Scientist: The surface this nanobody covers is a mostly helical patch of a DUF86 domain-containing protein, where charged and hydrophobic side chains lie together.

The target sequence is: MKPDVVFLKHILDEIDFLLMATSGKTATDILEDGILQRACARSIEIIGEATKNVSFPLRKLNPQIQWKQFAAMRDKLIHQYFGVNWLIVWDVIENHLPGLRIEIGTLVTTLETTVSHHPIIKENSTP

The starting nanobody is: QVQLQESGGGLVQAGGSLRLSCAASGNTSGIGSIGWYRQAPGKEREFVAAIYLTGRINYADSVKGRFTISRDNAKNTVYLQMNSLKPEDTAVYYCASGNLEYWGQGTQVTVSS

Co-folded model of the target and the binder:
Amino acid sequence: MKPDVVFLKHILDEIDFLLMATSGKTATDILEDGILQRACARSIEIIGEATKNVSFPLRKLNPQIQWKQFAAMRDKLIHQYFGVNWLIVWDVIENHLPGLRIEIGTLVTTLETTVSHHPIIKENSTP
Amino acid sequence: QVQLQESGGGLVQAGGSLRLSCAASGNTSGIGSIGWYRQAPGKEREFVAAIYLTGRINYADSVKGRFTISRDNAKNTVYLQMNSLKPEDTAVYYCASGNLEYWGQGTQVTVSS
Repeated sequence: MKPDVVFLKHILDEIDFLLMATSGKTATDILEDGILQRACARSIEIIGEATKNVSFPLRKLNPQIQWKQFAAMRDKLIHQYFGVNWLIVWDVIENHLPGLRIEIGTLVTTLETTVSHHPIIKENSTP
Repeated sequence: QVQLQESGGGLVQAGGSLRLSCAASGNTSGIGSIGWYRQAPGKEREFVAAIYLTGRINYADSVKGRFTISRDNAKNTVYLQMNSLKPEDTAVYYCASGNLEYWGQGTQVTVSS
């Protein structure tokens, strides 16, 4: 069983990819670029799947994160694959992923600080 | 607050090499995704390369095969090795956080013909 932080880091990777890939672009750009479309859809699917794999105890402790909303968003994308509404995909990237990025990033920092309370240089003992 | 600081820029002859560094300060949680962008005078800022938190890497087509991005997590530093430099690589180079919220101040790279 992988630790929760592994799934959270995968979520961050995909969000950062999406934000970088769409920076400076418009919804029209995504409508006209089939490779970008597939990359965005795949990244959103990975975010949703990784979200489902975060443990229930961690999700319960972090109700500020809209876990169910992001899982439901993946399901909306799957339902519309052959006629995917790219306005929904664009809305997710533009209006929802930046907030999720912040919340997941904070959670990763918390988990890594809690597991390791040493700074970069270890306390006066060597493993 | 995270601060990003670029270094390693300078003047180099065409065909030469430079290694840029992006160091994060005040960050004990480690570096997440880091991207490199560049902006030449009178042009829009353009993507160069990114290294993501899990180690996945992405390059702009114009630099593939010439530039290499890498990360040293122990030093909270991301490097951009730039080989076979061309005059069109002349620009201010910036590193940015993955969400594009934090940017360094930039380092000038000038490639003379």

How do they meet?

Colleague: The structures and outcomes here are all computed, and would need experiments to confirm them. With each chain numbered sequentially, the binder's CDR2 loop lies along the target helix carrying K9, D13, E14, D16, F17 and M20. CDR1 meets target D16 and T109, while CDR3 reaches target R101.

Scientist: The starting design is our current lead. What does T54P/N99Q do in the first round?

Colleague: It gives a poorer predicted binder. In the lead, T54 hydrogen-bonds to target D13 through both backbone and side chain, and N99 rests against target R101. The variant cannot be placed reliably. Proline has neither a backbone NH nor a hydroxyl, which may matter, though either replacement could be responsible.

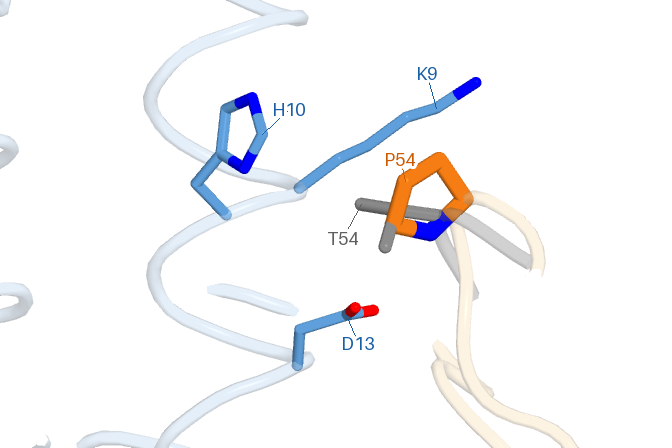
T54P is overlaid on the earlier pose near target K9, H10 and D13, with the old side chain gray, the new one orange and target residues blue. Only one of the repeated predictions is pictured each time, with dashes for its possible hydrogen bonds; a bond that most other predictions lack is treated as absent in the text.

Scientist: What about S29A/I57T/N99T?

Colleague: That scores below the current lead. Binder S29 ordinarily touches target T109 and binder N99 touches target R101, while I57 in CDR2 has no steady partner. Smaller side chains might give up some packing, but there is no dependable model to show it.

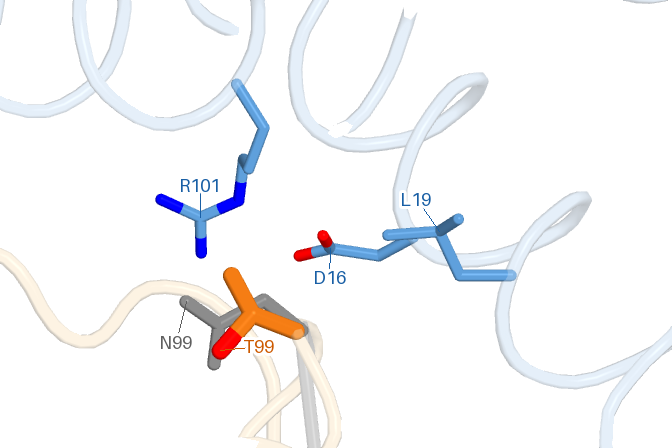
N99T is shown with target D16, L19 and R101.

Scientist: And S29L/Y52E/G98N?

Colleague: It is expected to reduce affinity. The lead's Y52, in CDR2, lies against target D16, F17 and M20, so glutamate would swap an aromatic ring for a negative charge beside an aspartate. The other replacements add bulk in CDR1 and CDR3, and the new contacts are uncertain.

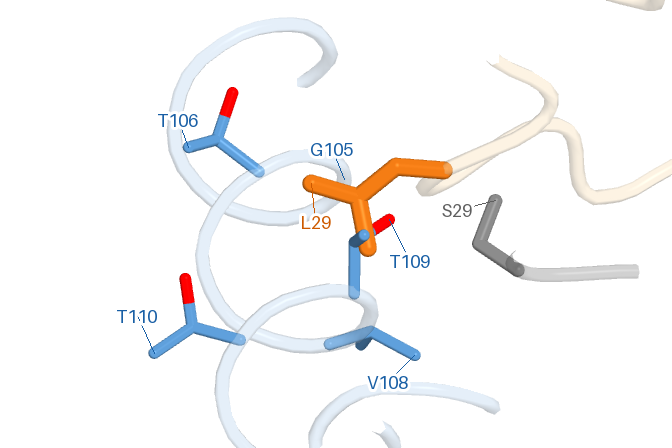
S29L is overlaid on the earlier pose beside target G105, T106, V108, T109 and T110.

Scientist: How does Y52K/R56H fare?

Colleague: It scores below the lead. Binder R56 forms a salt bridge with target E14 and leans on F17, and a shorter, mostly neutral histidine probably cannot keep that bridge. Lysine complements the nearby acids in charge but lacks tyrosine's flat face. No clear binding arrangement emerges.

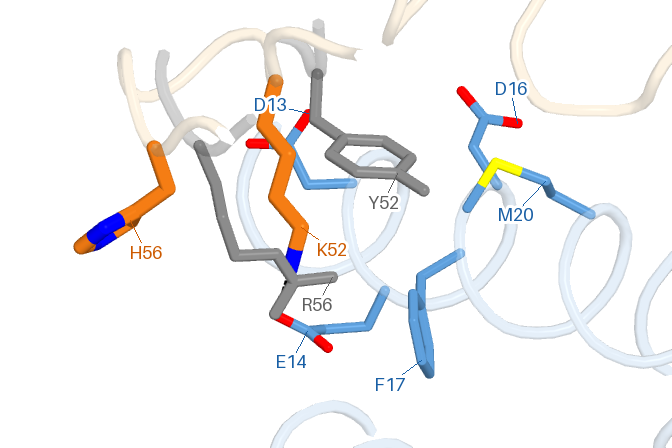
Y52K/R56H appears with target D13, E14, D16, F17 and M20.

Scientist: What happens with Y52S/S97N?

Colleague: Predicted binding is poorer. Serine is probably too small to cover target F17 and M20 as tyrosine does. Binder S97, in CDR3, only grazes M20, and with the variant's placement unresolved, the asparagine's part is unknown.

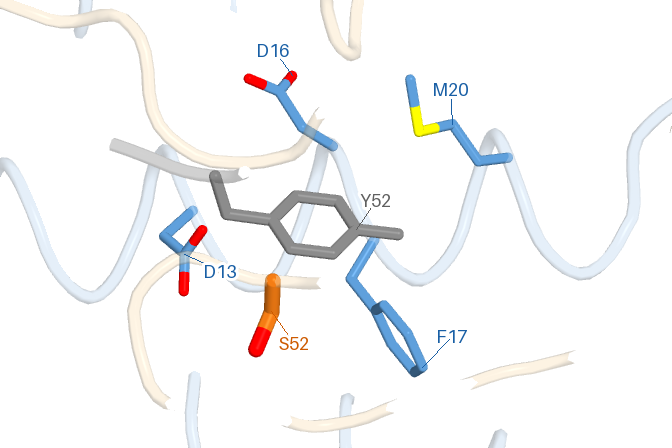
Y52S is shown beside target D13, D16, F17 and M20.

Scientist: Suppose the round is Y52W/R56E?

Colleague: The pair is expected to reduce affinity. Tryptophan keeps an aromatic ring, but glutamate puts a negative charge where the binder's arginine pairs with target E14. Repulsion is a reasonable inference, although the complex is not modelled with confidence.

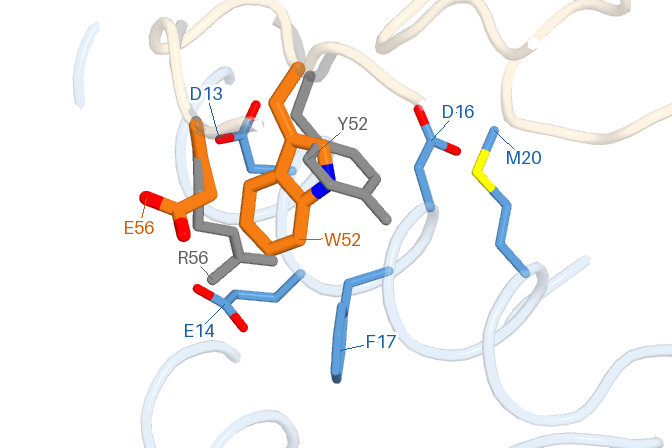
Y52W/R56E is overlaid on the earlier pose with target D13, E14, D16, F17 and M20.

Scientist: What comes of Y52F/R56D/G98R?

Colleague: A poorer predicted binder, with no settled position on the target. Aspartate again sets an acid opposite target E14, and phenylalanine drops the tyrosine hydroxyl. Binder G98 skims target D16, L19 and M20, where arginine may not have room.

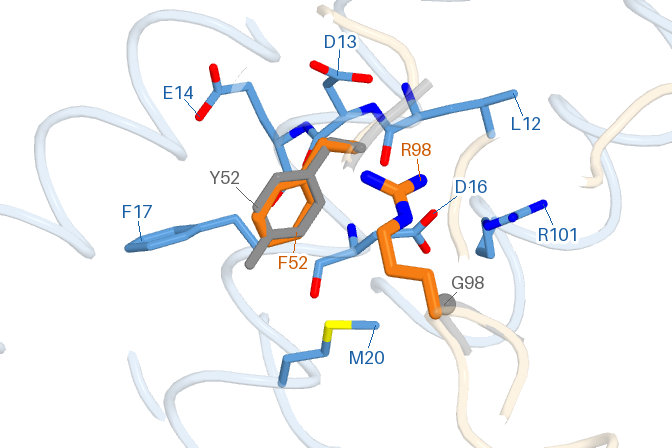
G98R and Y52F are overlaid on the earlier pose among target residues including D16, F17, M20 and R101.

Scientist: And Y52R/S97H/G98Y?

Colleague: This also scores below the current lead. It removes the binder's ring from target F17 and enlarges two CDR3 residues that lightly touch target M20. Crowding is plausible, but the new geometry is too uncertain to say.

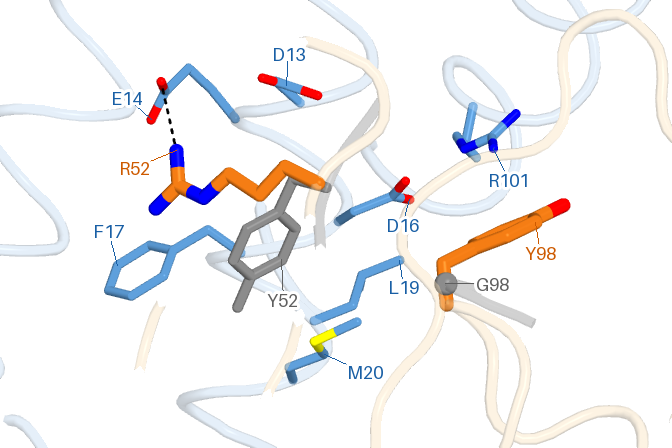
Y52R and G98Y appear with target residues including D16, F17, L19 and M20.

Scientist: Where does S29H/S33R/G98H land?

Colleague: Below the lead in the predictions. Binder S33, in CDR1, sits against target D16 and hydrogen-bonds to it. Arginine can pair with aspartate, but may be too long for a spot that suits serine. The variant has no reliable pose, and the histidines' effects cannot be separated out.

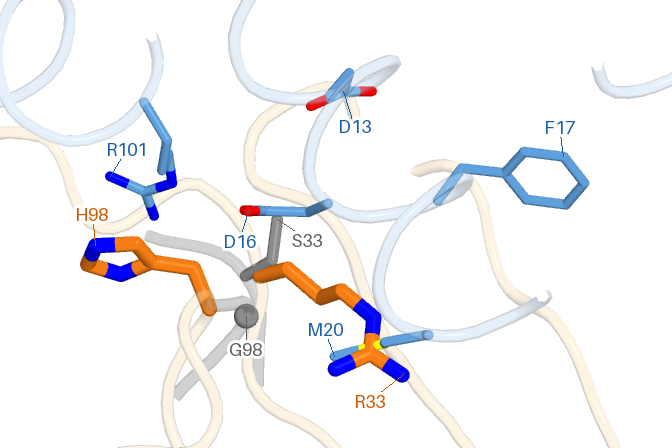
S33R and G98H are overlaid on the earlier pose near target D13, D16, F17, M20 and R101.

Scientist: What does L53Y/T54K do?

Colleague: It is expected to reduce affinity. Both original CDR2 residues make backbone hydrogen bonds to target D13, and the leucine touches target K9. Lysine removes threonine's hydroxyl and brings positive charge near K9. Either change could unsettle the loop, as could the bulkier tyrosine, but the new contacts are undetermined.

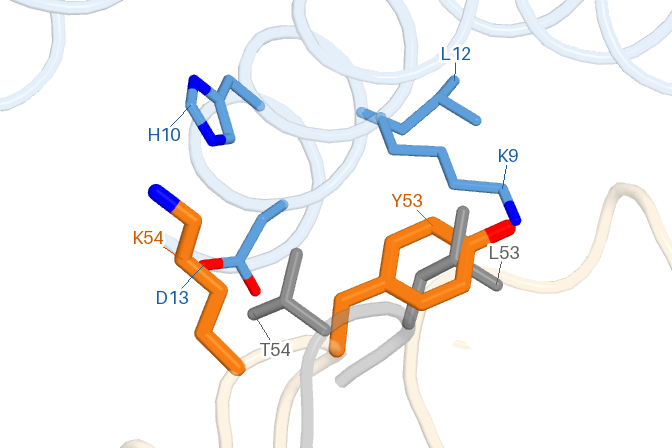
L53Y/T54K is shown with target K9, H10, L12 and D13.

Scientist: How about S29H/G98A/L100Q?

Colleague: That is a far better predicted binder and becomes the current lead. H29 keeps the contact with target T109 and adds a hydrogen bond. A98 sets its methyl against target D16 and M20, which glycine only skims. In CDR3, L100 just brushes target L19, M20 and S23, whereas the polar Q100 hydrogen-bonds to S23. Each plausibly helps, but none is tested alone.

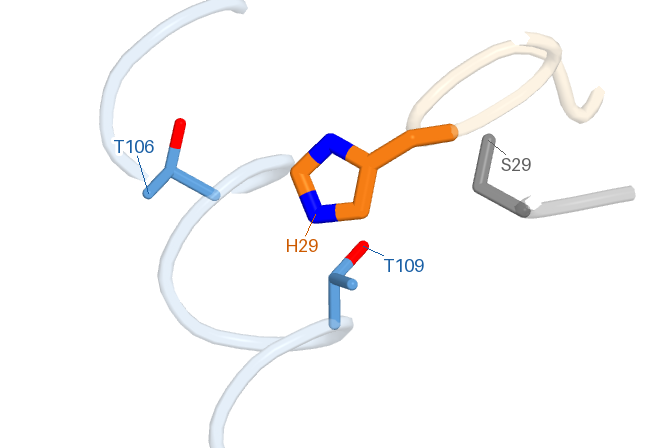
S29H appears beside target T106 and T109, with the old binder overlaid on the new pose.

Scientist: With those three carried forward, what does G30I/Y52W do?

Colleague: It scores far below the new lead. Binder G30 hardly meets target R101, whereas I30 makes a backbone hydrogen bond to it, and W52 adds target D13 to tyrosine's partners. Binder L53 and T54 gain some packing too. However, binder S33 loses its hydrogen bond and packing with target D16, and binder A50 leaves target M20. The added bulk may shift the interface at a cost that outweighs the new contacts.

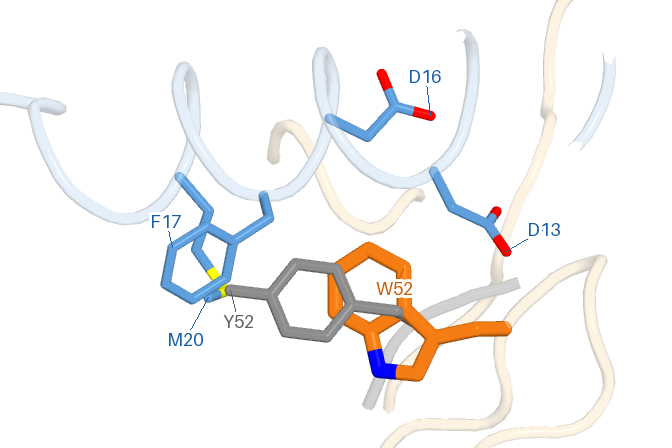
Y52W is shown with target D13, D16, F17 and M20.

Scientist: What is the result for G30L/L53N/R56I?

Colleague: A much poorer predicted binder. The lead's L53 lies against target K9 and L12, a surface that probably suits polar asparagine less, and isoleucine cannot replace R56's salt bridge to target E14. With no trustworthy pose, the role of binder L30 is unclear.

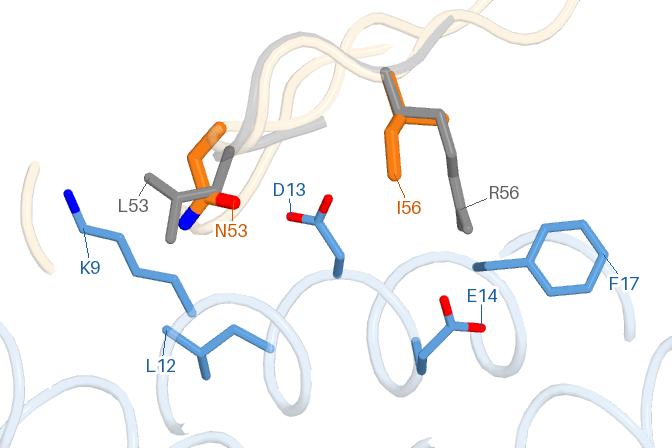
L53N and R56I are overlaid on the earlier pose near target K9, L12, D13, E14 and F17.

Scientist: And a round with S33R/N99I?

Colleague: Expected affinity falls sharply. Binder N99 only brushes target L19 in this lead, so suspicion falls on losing the serine's bond to target D16. Still, S33R again comes with another replacement, and the variant's placement is uncertain.

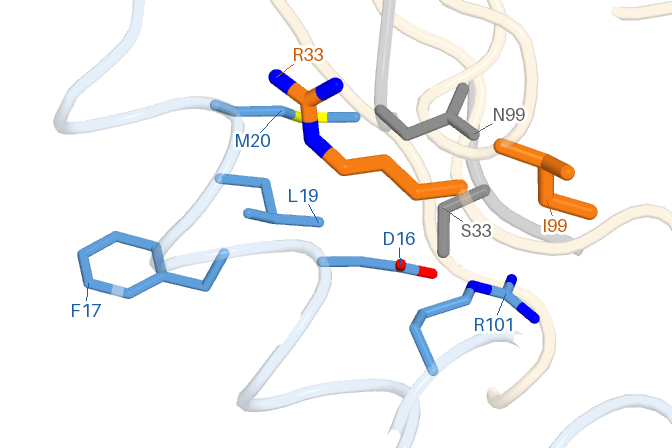
S33R/N99I is overlaid on the earlier pose with target D16, F17, L19, M20 and R101.

Scientist: How does G35P/R56W/A98Q compare?

Colleague: It scores far below the lead. Tryptophan has no charge to pair with target E14, and glutamine may overfill alanine's place against target D16 and M20. Binder G35 grazes M20, and proline there could strain the backbone. These remain inferences, as no convincing complex is predicted.

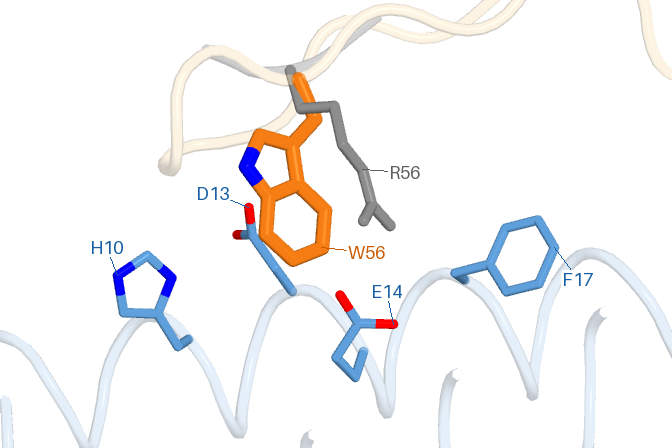
R56W is overlaid on the earlier pose beside target H10, D13, E14 and F17.

Scientist: What about G32Y/G35M?

Colleague: It is expected to enhance affinity, so both CDR1 replacements join the current lead. Binder G32 has no steady partner, but Y32 lies against target L12, R101 and G105. Binder M35 turns a glancing touch with target M20 into hydrophobic packing, and binder S33 adds a backbone hydrogen bond to target D16. Meanwhile, binder A50, Y52 and A98 stop packing against M20, which suggests that methionine takes over that job.

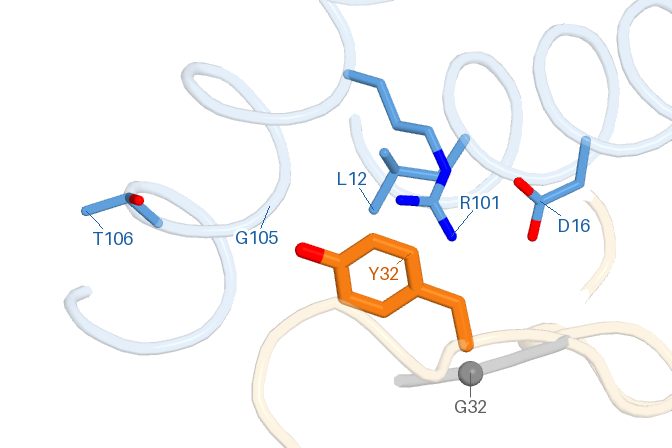
G32Y is shown with target L12, D16, R101, G105 and T106.

Scientist: From that lead, what does S33G/Y52F give?

Colleague: A far poorer predicted binder, with no dependable pose. Glycine removes the side chain that bonds to target D16 and may loosen the loop. Phenylalanine keeps the ring that meets target D13, D16 and F17 but lacks the hydroxyl. Both changes are small, and either or both could account for the drop.

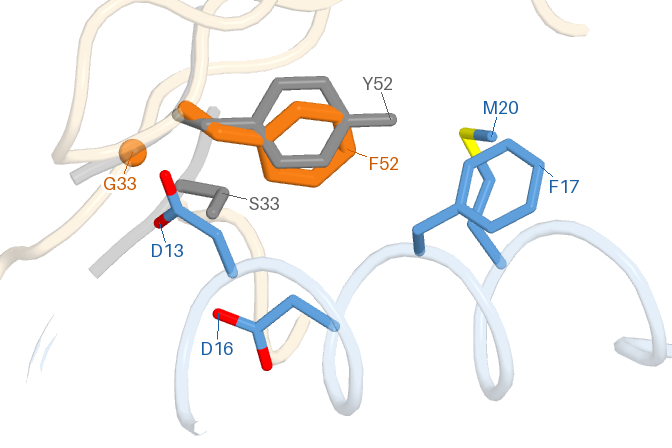
S33G/Y52F appears with target D13, D16, F17 and M20.

Scientist: Which design is best overall?

Colleague: The one carrying S29H/G32Y/G35M/G98A/L100Q, a far better predicted binder than the start, with a confidently modelled interface. Its sequence is: QVQLQESGGGLVQAGGSLRLSCAASGNTHGIYSIMWYRQAPGKEREFVAAIYLTGRINYADSVKGRFTISRDNAKNTVYLQMNSLKPEDTAVYYCASANQEYWGQGTQVTVSS

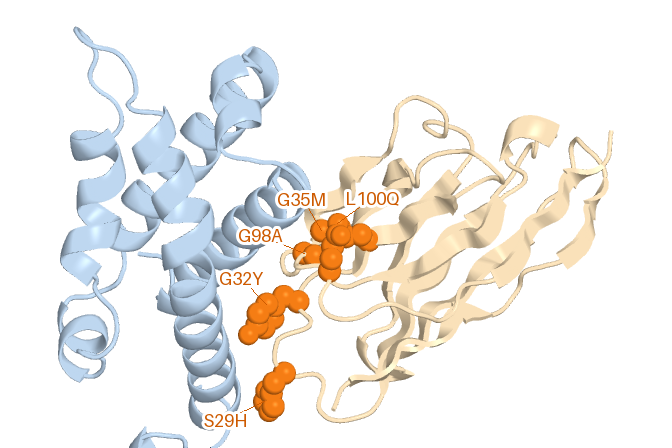
The final complex shows the target in pale blue and the binder in pale orange, with side chains that differ from the start as orange spheres.

Scientist: So what does this target want from a binder?

Colleague: The predictions favor a partner for each of three acids on the target helix: binder T54's hydroxyl and the CDR2 backbone for D13, positive R56 for E14, and small, polar S33 for D16. Around them, they favor the binder's aromatic Y52 over target F17, hydrophobic L53 against target K9 and L12, aromatic Y32 between target L12 and R101, flexible M35 on target M20, and compact A98 beside target D16. At the edges, binder H29 rests on target T109, and binder Q100 hydrogen-bonds to target S23.

They disfavor variants that replace binder S33, Y52, L53, T54 or R56, or put anything larger than alanine at position 98, although every such replacement comes with others. Both predicted gains keep the bonds to the target's acids and add contacts mostly where the binder has little or none.